Q: How does a nanobody grip a site where a greasy patch is bordered by charged and polar groups? The target is a thioredoxin family protein from Paraburkholderia.

Target sequence: MTPITLYHDGCSICVAVVESMDTLIDKTRFALRVVNLSERREAVAEAEALHVSRLPSLVFGGQVIEIDPHAPISDFRAPEWHVGPSPESL

Starting nanobody: EVQLVESGGGLVQPGRSLTLSCAASGFTVDKYLMGWYRQAPGKQRELVAAILSDSTYYADSVKGRFTISRDNAKNSIYLQMNSLRPEDTALYYCAAFDFSNLRYYWGQGTQVTVSS

Here is the predicted structure of the unmutated complex.
């Protein structure tokens, strides 16, 4: 079985794509993993390293297929400078 | 063999309407992620509208003006384009994503030109 990953942003059409992929994919040929980058921003860097540039995208065998892409993946990066440990500098 | 044939493009004045059609063969449109894309000279191809099952998507630039629809009996999708603007000028493509084979099929495109 070929592993595949679907990266998406959780919008309504993305949810429909996820549901259709899960229903229609040939599970004898493909093992589907689904990653919602709005919920798992830590996975953005791994997706970018795999050459994902827009969402939703399907990745398998080193190939990226953009599926009705509507959002740049960069919108989902964690803020570069962030409120991680907030200093409460007040 | 999978084929997508677009029609309905043309030259129109701003503010007018056009309906694009895409006739599909070799698959049923209700099983595929169907969409309309457009590409203006010097720009990247962009998604305009998509339909899958009962869900639709529209690019912000066309919301409220364009409507995608599907007719399963005619195995076709349509794009109703109202209130056309010069920036809508592009080559419009019908596209279908095959979930079983994980690939897109594309039509050859139909030109829409909006000029005053």
């Amino acid at each position: 079985m070929t592993p595949i990953t679907l990266y998406h942003d959780g919008c309504s059409i993305c949810v429909a794509v996820v549901e259709s992929m899960d229903t229609l994919i040939d599970k004898t040929r493909f093992a589907l993993r689904v990653v919602n980058l709005s919920e798992r921003r830590e996975a953005v860097a791994e997706a970018e390293a795999l050459h994902v540039s827009r969402l939703p995208s399907l990745v398998f065998g080193g190939q990226v297929i953009e599926i009705d892409p509507h959002a740049p993946i960069s919108d989902f990066r964690a803020p570069e400078w962030h409120v991680g440990p907030s200093p409460e500098s007040l | 063999e999978v084929q997508l044939v677009e029609s309905g493009g043309g030259l129109v004045q701003p503010g007018r309407s056009l309906t694009l059609s895409c006739a599909a063969s070799g698959f049923t449109v209700d099983k595929y992620l169907m969409g309309w894309y457009r590409q203006a000279p010097g720009k990247q191809r962009e998604l305009v509208a998509a339909i899958l099952s009962d869900s639709t998507y529209y690019a912000d630039s066309v919301k409220g003006r364009f409507t995608i629809s599907r007719d399963n009996a005619k195995n076709s999708i349509y794009l109703q384009m109202n209130s056309l603007r010069p920036e809508d000028t592009a080559l419009y493509y019908c596209a279908a994503f095959d979930f079983s084979n994980l690939r897109y099929y594309w039509g050859q495109g139909t030109q829409v030109t909006v000029s005053s």

A: It has to cover nonpolar surface without stranding polar groups away from water. At the start, binder F99 lies against target V17, S20, M21 and L24, and binder L102 reaches target M21, F30, L58 and F60. Binder F97 and Y104 meet target I67, while binder Y37 and Y104 hydrogen-bond to the target's neighbouring D68. All structures and binding effects here are inferred by computation, not observed. Numbering runs sequentially along each chain, with no antibody scheme.

Q: Call the best design so far the parent. What do L33I and F97Y do to it?

A: They are predicted to be deleterious. In the parent, CDR1's L33 rests against target D68 and CDR3's F97 against I67. The mutant cannot be placed reliably, so contacts cannot show whether the shifted branch or the added hydroxyl is responsible.

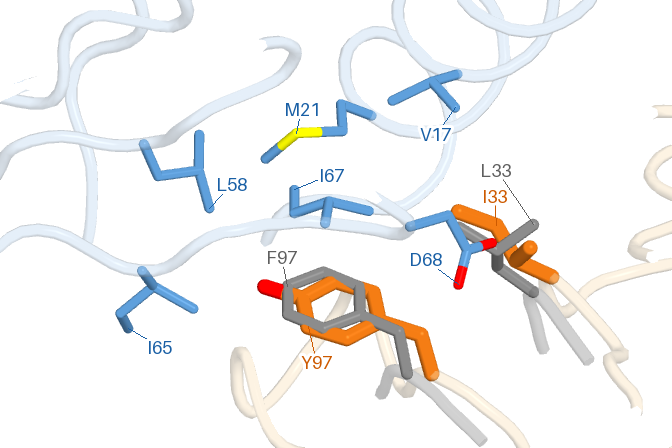
L33I and F97Y near target I67 and D68, with old side chains gray, new ones orange and target residues blue. Here and below, any dashes link polar atoms that lie close in one sampled model; the description keeps to bonds found in a majority of the models.

Q: What about F97Y with L102K?

A: The prediction is strongly deleterious, with no dependable binding geometry. Lysine would bring a charge among target M21, F30, L58 and F60, which is probably costly, though F97Y may contribute.

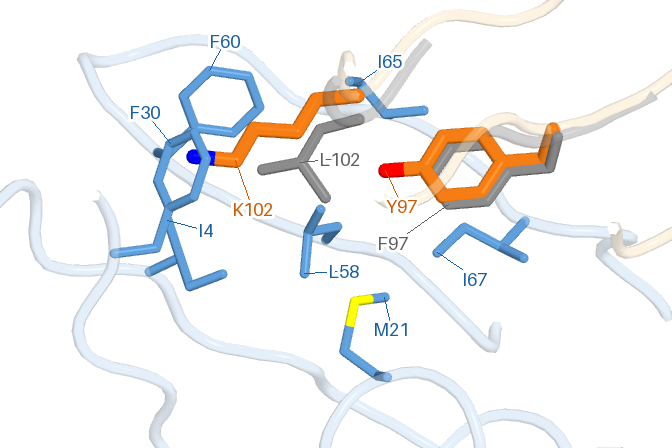
L102K and F97Y overlaid on the parent's pose, near target M21, F30, F60 and I67.

Q: And S53R with Y57H, in CDR2?

A: This pair is predicted to be beneficial, and both swaps enter the parent. S53 has no stable partner, whereas arginine forms a salt bridge with target E19. The smaller histidine keeps tyrosine's contacts with target I13 and H70. Either swap could explain the gain, which comes despite binder Y37 and Y104 losing hydrogen bonds to the target's D68 side chain.

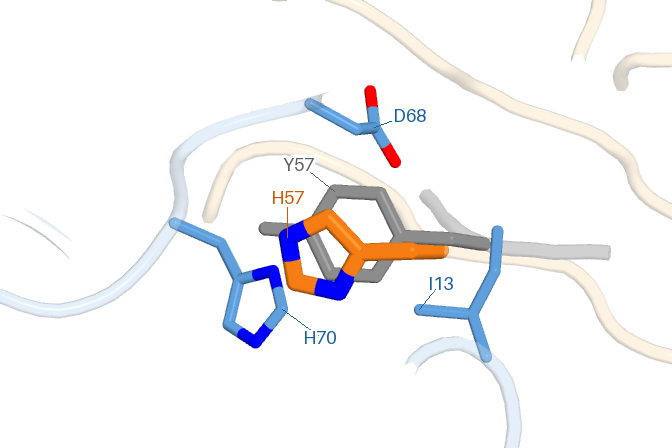
Y57H beside target I13, D68 and H70.

Q: Suppose those positions change again, to R53G and H57F?

A: That is predicted to be deleterious. Glycine gives up the bridge to target E19. Phenylalanine still meets target I13 and H70 but lacks histidine's polar nitrogens, and the return of the hydrogen bonds to D68 does not compensate.

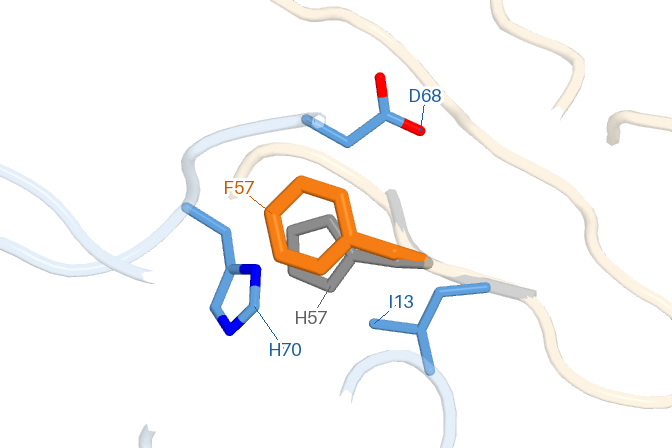
H57F beside target I13, D68 and H70.

Q: How do F99V and L102Y fare in CDR3?

A: They come out as strongly deleterious in the prediction, and the mutant's placement is uncertain. Valine may cover too little of the target helix under F99, while tyrosine may crowd target L58 and F60.

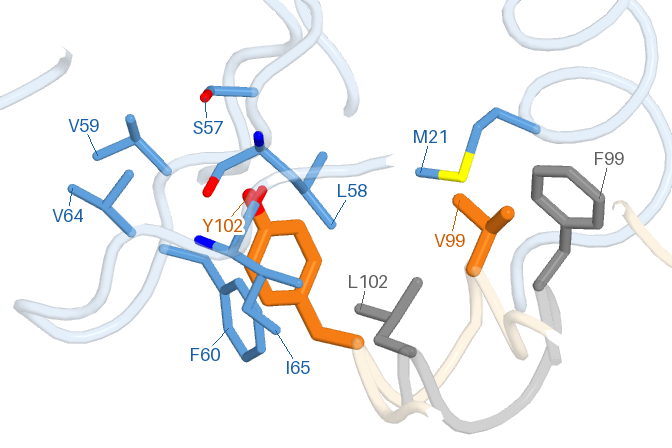
L102Y and F99V overlaid on the parent's pose, near target M21, L58 and F60.

Q: What happens with I51E and L52T?

A: The predicted effect is neutral, so the parent stays. Glutamate loses I51's glancing contact with target I13, and threonine keeps only A16 from leucine's I13, A16 and V17. The E19 bridge also goes. New contacts may offset this: binder F97 reaches target M21, and the binder's S100 backbone hydrogen-bonds to target R29.

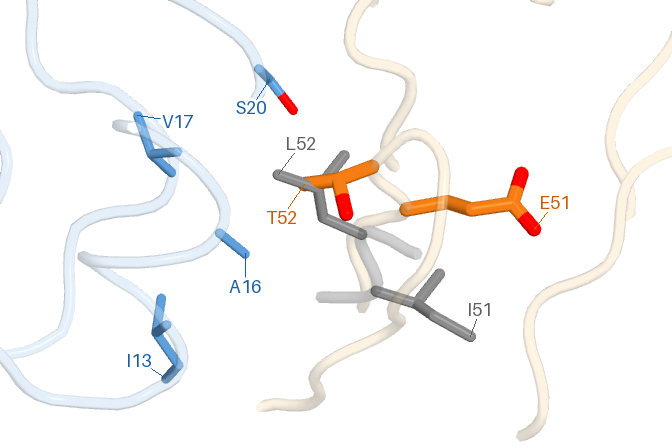
L52T and I51E near target I13, A16, V17 and S20.

Q: And L52Y with Y104N?

A: A strongly deleterious effect is predicted, and the nanobody shifts. Y52 hydrogen-bonds to target S20 but leaves I13 and V17. N104 loses the ring's contact with target I67 and bonds to the backbone of E66 instead of D68. The new hydrogen bonds apparently cannot repay the lost packing.

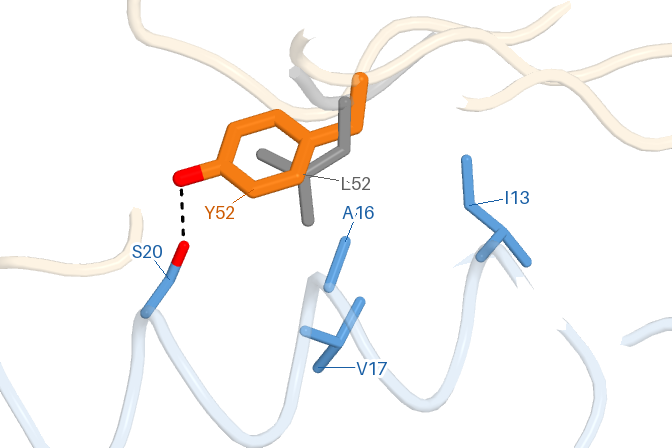
L52Y near target I13, A16, V17 and S20.

Q: What of L52W and F99R?

A: This mutant is predicted to be strongly deleterious, and it finds no convincing orientation. Tryptophan may be too bulky for leucine's place by target A16 and V17, and arginine puts charge where F99 covers target M21 and L24.

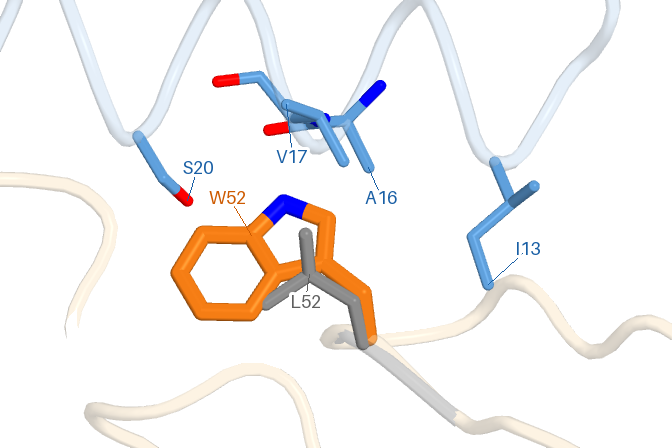
L52W overlaid on the parent's pose, near target A16, V17 and S20.

Q: How about R53G with Y104S?

A: Strongly deleterious is the prediction here too. The swaps remove the arginine that pairs with target E19 and the tyrosine that spans I67 and the D68 backbone. With no trustworthy structure, the two losses cannot be weighed.

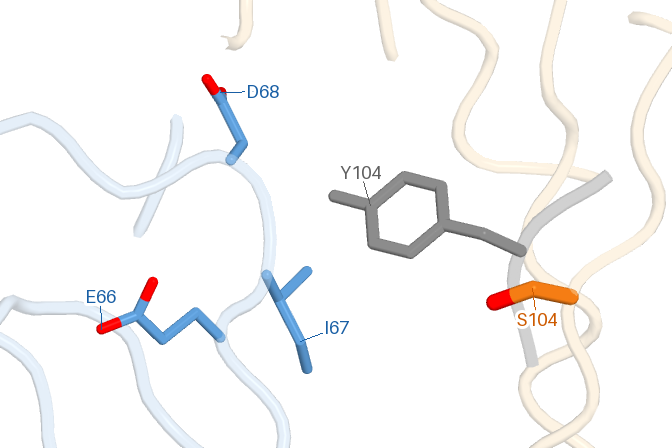
Y104S beside target E66, I67 and D68.

Q: What do L33M and R53W give?

A: They are predicted to be deleterious. L33 touches target I13 in this parent, and methionine extends that to V17, I67 and D68. Tryptophan lies against target E19 and S20 without a salt bridge. Broader contact alone is evidently not enough.

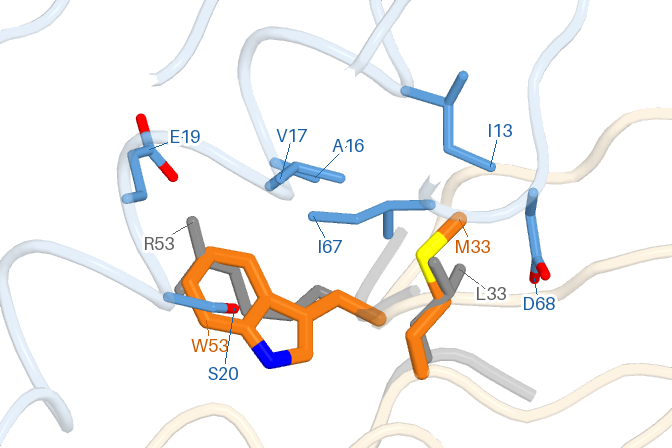
L33M and R53W near target I13, V17, E19, S20 and D68.

Q: Where do H57V and Y104I lead?

A: The pair is predicted to be strongly deleterious, with no settled position on the target. Two rings become branched aliphatic chains. Valine may fail to span target I13 and H70 as histidine does, and isoleucine's side chain cannot replace tyrosine's hydrogen bond to the target's D68 backbone.

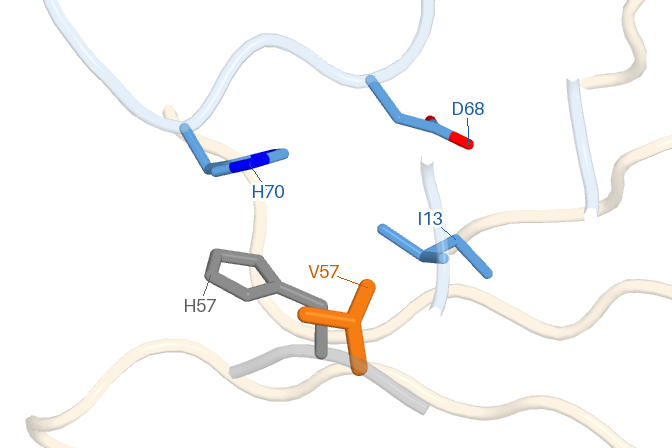
H57V beside target I13, D68 and H70.

Q: And L33N with R53A?

A: This pair is predicted to be neutral and is not kept. Asparagine trades contact with target I13 for a hydrogen bond to D68, alanine leaves E19, and the binder's S100 backbone bonds to target R29. The salt bridge therefore looks replaceable.

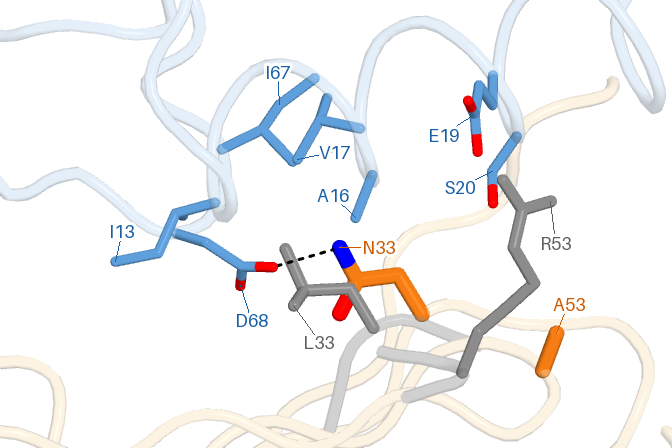
L33N and R53A near target I13, E19 and D68.

Q: What follows from S55Y and Y104K?

A: The expected effect is deleterious. Y55 covers target S12, I13 and A16 but forfeits serine's hydrogen bond to the S12 backbone. K104 bonds to the target backbone at E66 and I67 instead of D68, yet loses the ring's packing against I67, which may matter more.

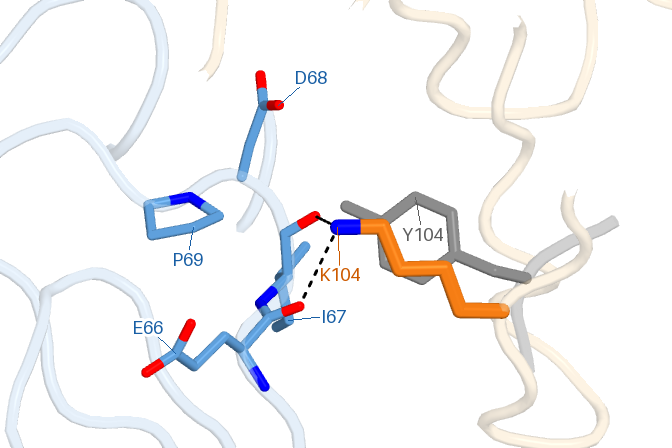
Y104K beside target E66, I67, D68 and P69.

Q: What about two glutamines, L52Q and S55Q?

A: Together they are predicted to be beneficial, making this mutant the parent. Q52 moves from leucine's nonpolar partners to target S20, and Q55 only grazes A16, giving up S12 and I13. The E19 bridge disappears, while binder H57 gains target A16 and framework residues Q44 and R45 engage target R54. Glutamine may suit the polar S20, but the local contacts do not clearly explain the gain.

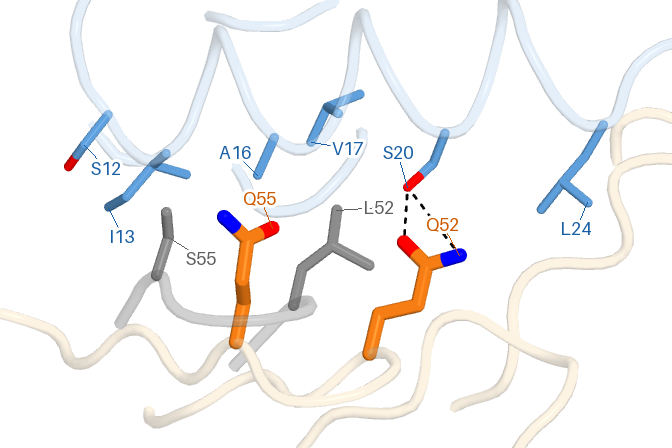
L52Q and S55Q near target S12, I13, A16 and S20.

Q: How does that parent take F97I and Y104W?

A: The swaps are predicted to be strongly deleterious, leaving no reliable arrangement. In the parent, F97 fits against target M21 and I67, and Y104 against I65 and I67 while bonding to the D68 backbone. Both replacements are hydrophobic, so shape or the lost hydroxyl probably matters.

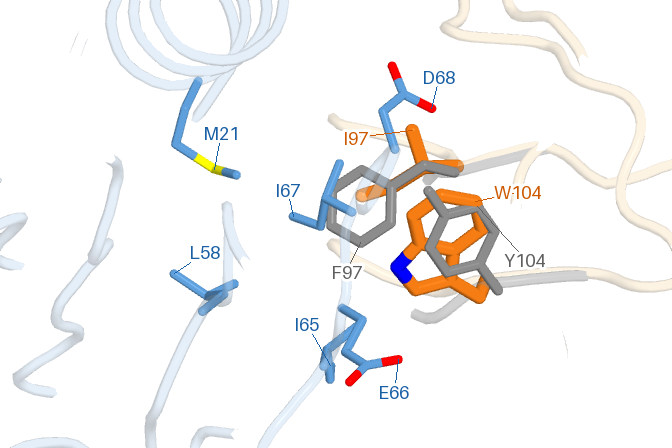
Y104W and F97I overlaid on the parent's pose, near target M21, I65, I67 and D68.

Q: What do V29I and L102V do?

A: A beneficial effect is predicted, and both join the parent. Binder position 29 has no lasting target contact either way. V102 keeps target I4, F30 and F60 and trades L58 for I25. Binder H57 gains target H70 and a hydrogen bond to D68, while framework Y37 and Q44 lose contacts. The shorter side chain may let the nanobody settle differently, though V29I could act indirectly.

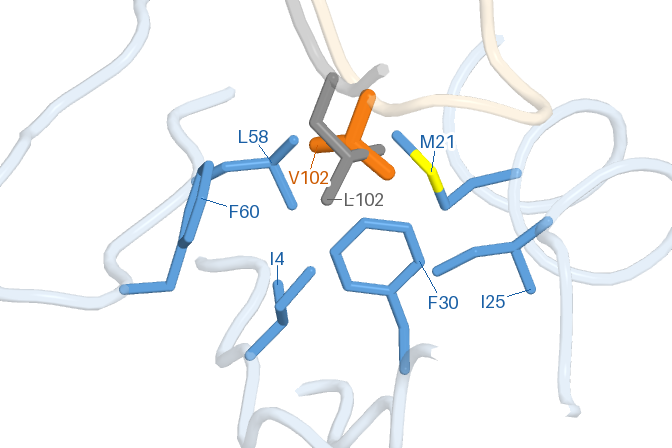
L102V among target I4, I25, F30, L58 and F60.

Q: And L33H with A50K?

A: They are predicted to be strongly deleterious. Where leucine rests on target D68, H33 hydrogen-bonds to D68 and S20 and touches V17. K50 turns alanine's faint contact with D68 into a salt bridge and bonds to the target's I13 backbone. However, binder H57 loses D68 and H70. That displacement, plus the cost of burying polar groups, may outweigh the new bonds.

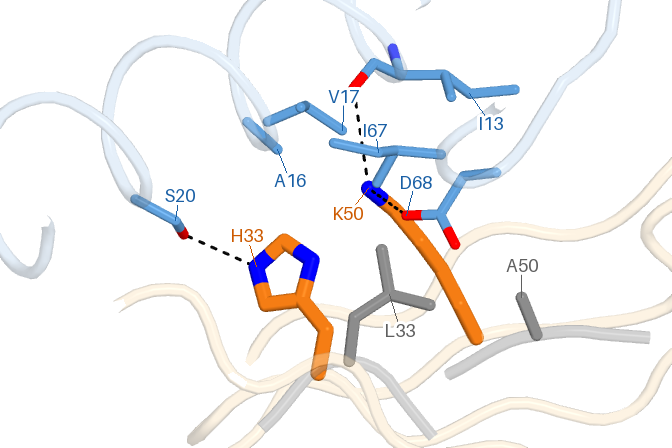
L33H and A50K near target I13, V17, S20 and D68.

Q: How do Q55S and H57F fare?

A: The predicted effect is strongly deleterious. Serine loses only light contacts with target S12 and A16. Phenylalanine keeps target I13 but leaves H70 and D68, hydrogen bond included. That seems the likelier cause, although the swaps are not separated.

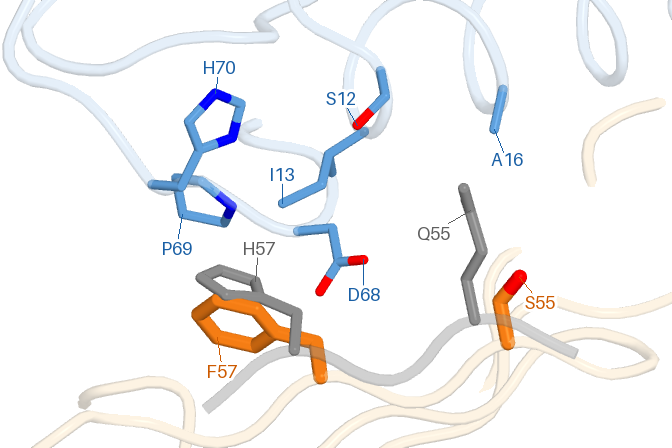
H57F and Q55S near target S12, I13, A16, D68 and H70.

Q: What about H57Y with F99S?

A: This too is predicted to be strongly deleterious, and no clear binding mode emerges. Serine is probably too small to cover target S20, M21 and L24 as F99 does, and tyrosine may not reproduce histidine's fit between target I13, D68 and H70.

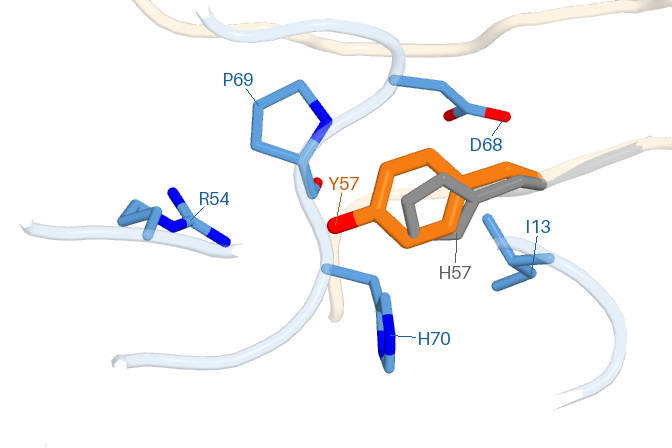
H57Y overlaid on the parent's pose, near target I13, D68 and H70.

Q: Which design comes out best overall?

A: The one carrying V29I, L52Q, S53R, S55Q, Y57H and L102V. It is predicted to be far better than the start, with a confidently modelled interface.

Final nanobody: EVQLVESGGGLVQPGRSLTLSCAASGFTIDKYLMGWYRQAPGKQRELVAAIQRDQTHYADSVKGRFTISRDNAKNSIYLQMNSLRPEDTALYYCAAFDFSNVRYYWGQGTQVTVSS

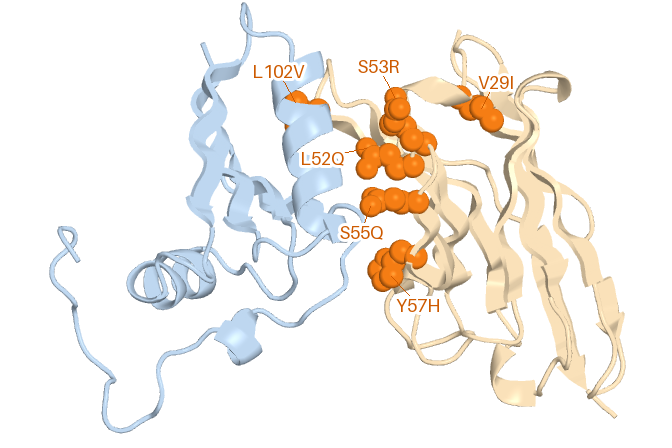
The final complex, with the target pale blue, the binder pale orange and side chains that differ from the start as orange spheres.

Q: So what does this target want from a binder?

A: The predictions favor a nonpolar CDR3 core: F97 against target M21 and I67, F99 over S20, M21 and L24, and a compact aliphatic residue at 102 among target I4, I25, F30 and F60. They also favor tyrosine at 104, which ends up against target I65 and bonded to the E66 backbone.

Around that core they favor modest polar groups. Binder H57 hydrogen-bonds to target D68, Q52 to S20, N101 to R29, and the S100 backbone to that of D26. The salt bridge to target E19 appears optional.

Since the swaps come in pairs, individual blame is uncertain. Still, the predictions disfavor charge at 99 or 102, small residues at 99, bulky rings at 52 or 102, replacing F97 or Y104, and new partners for target D68 that displace binder H57.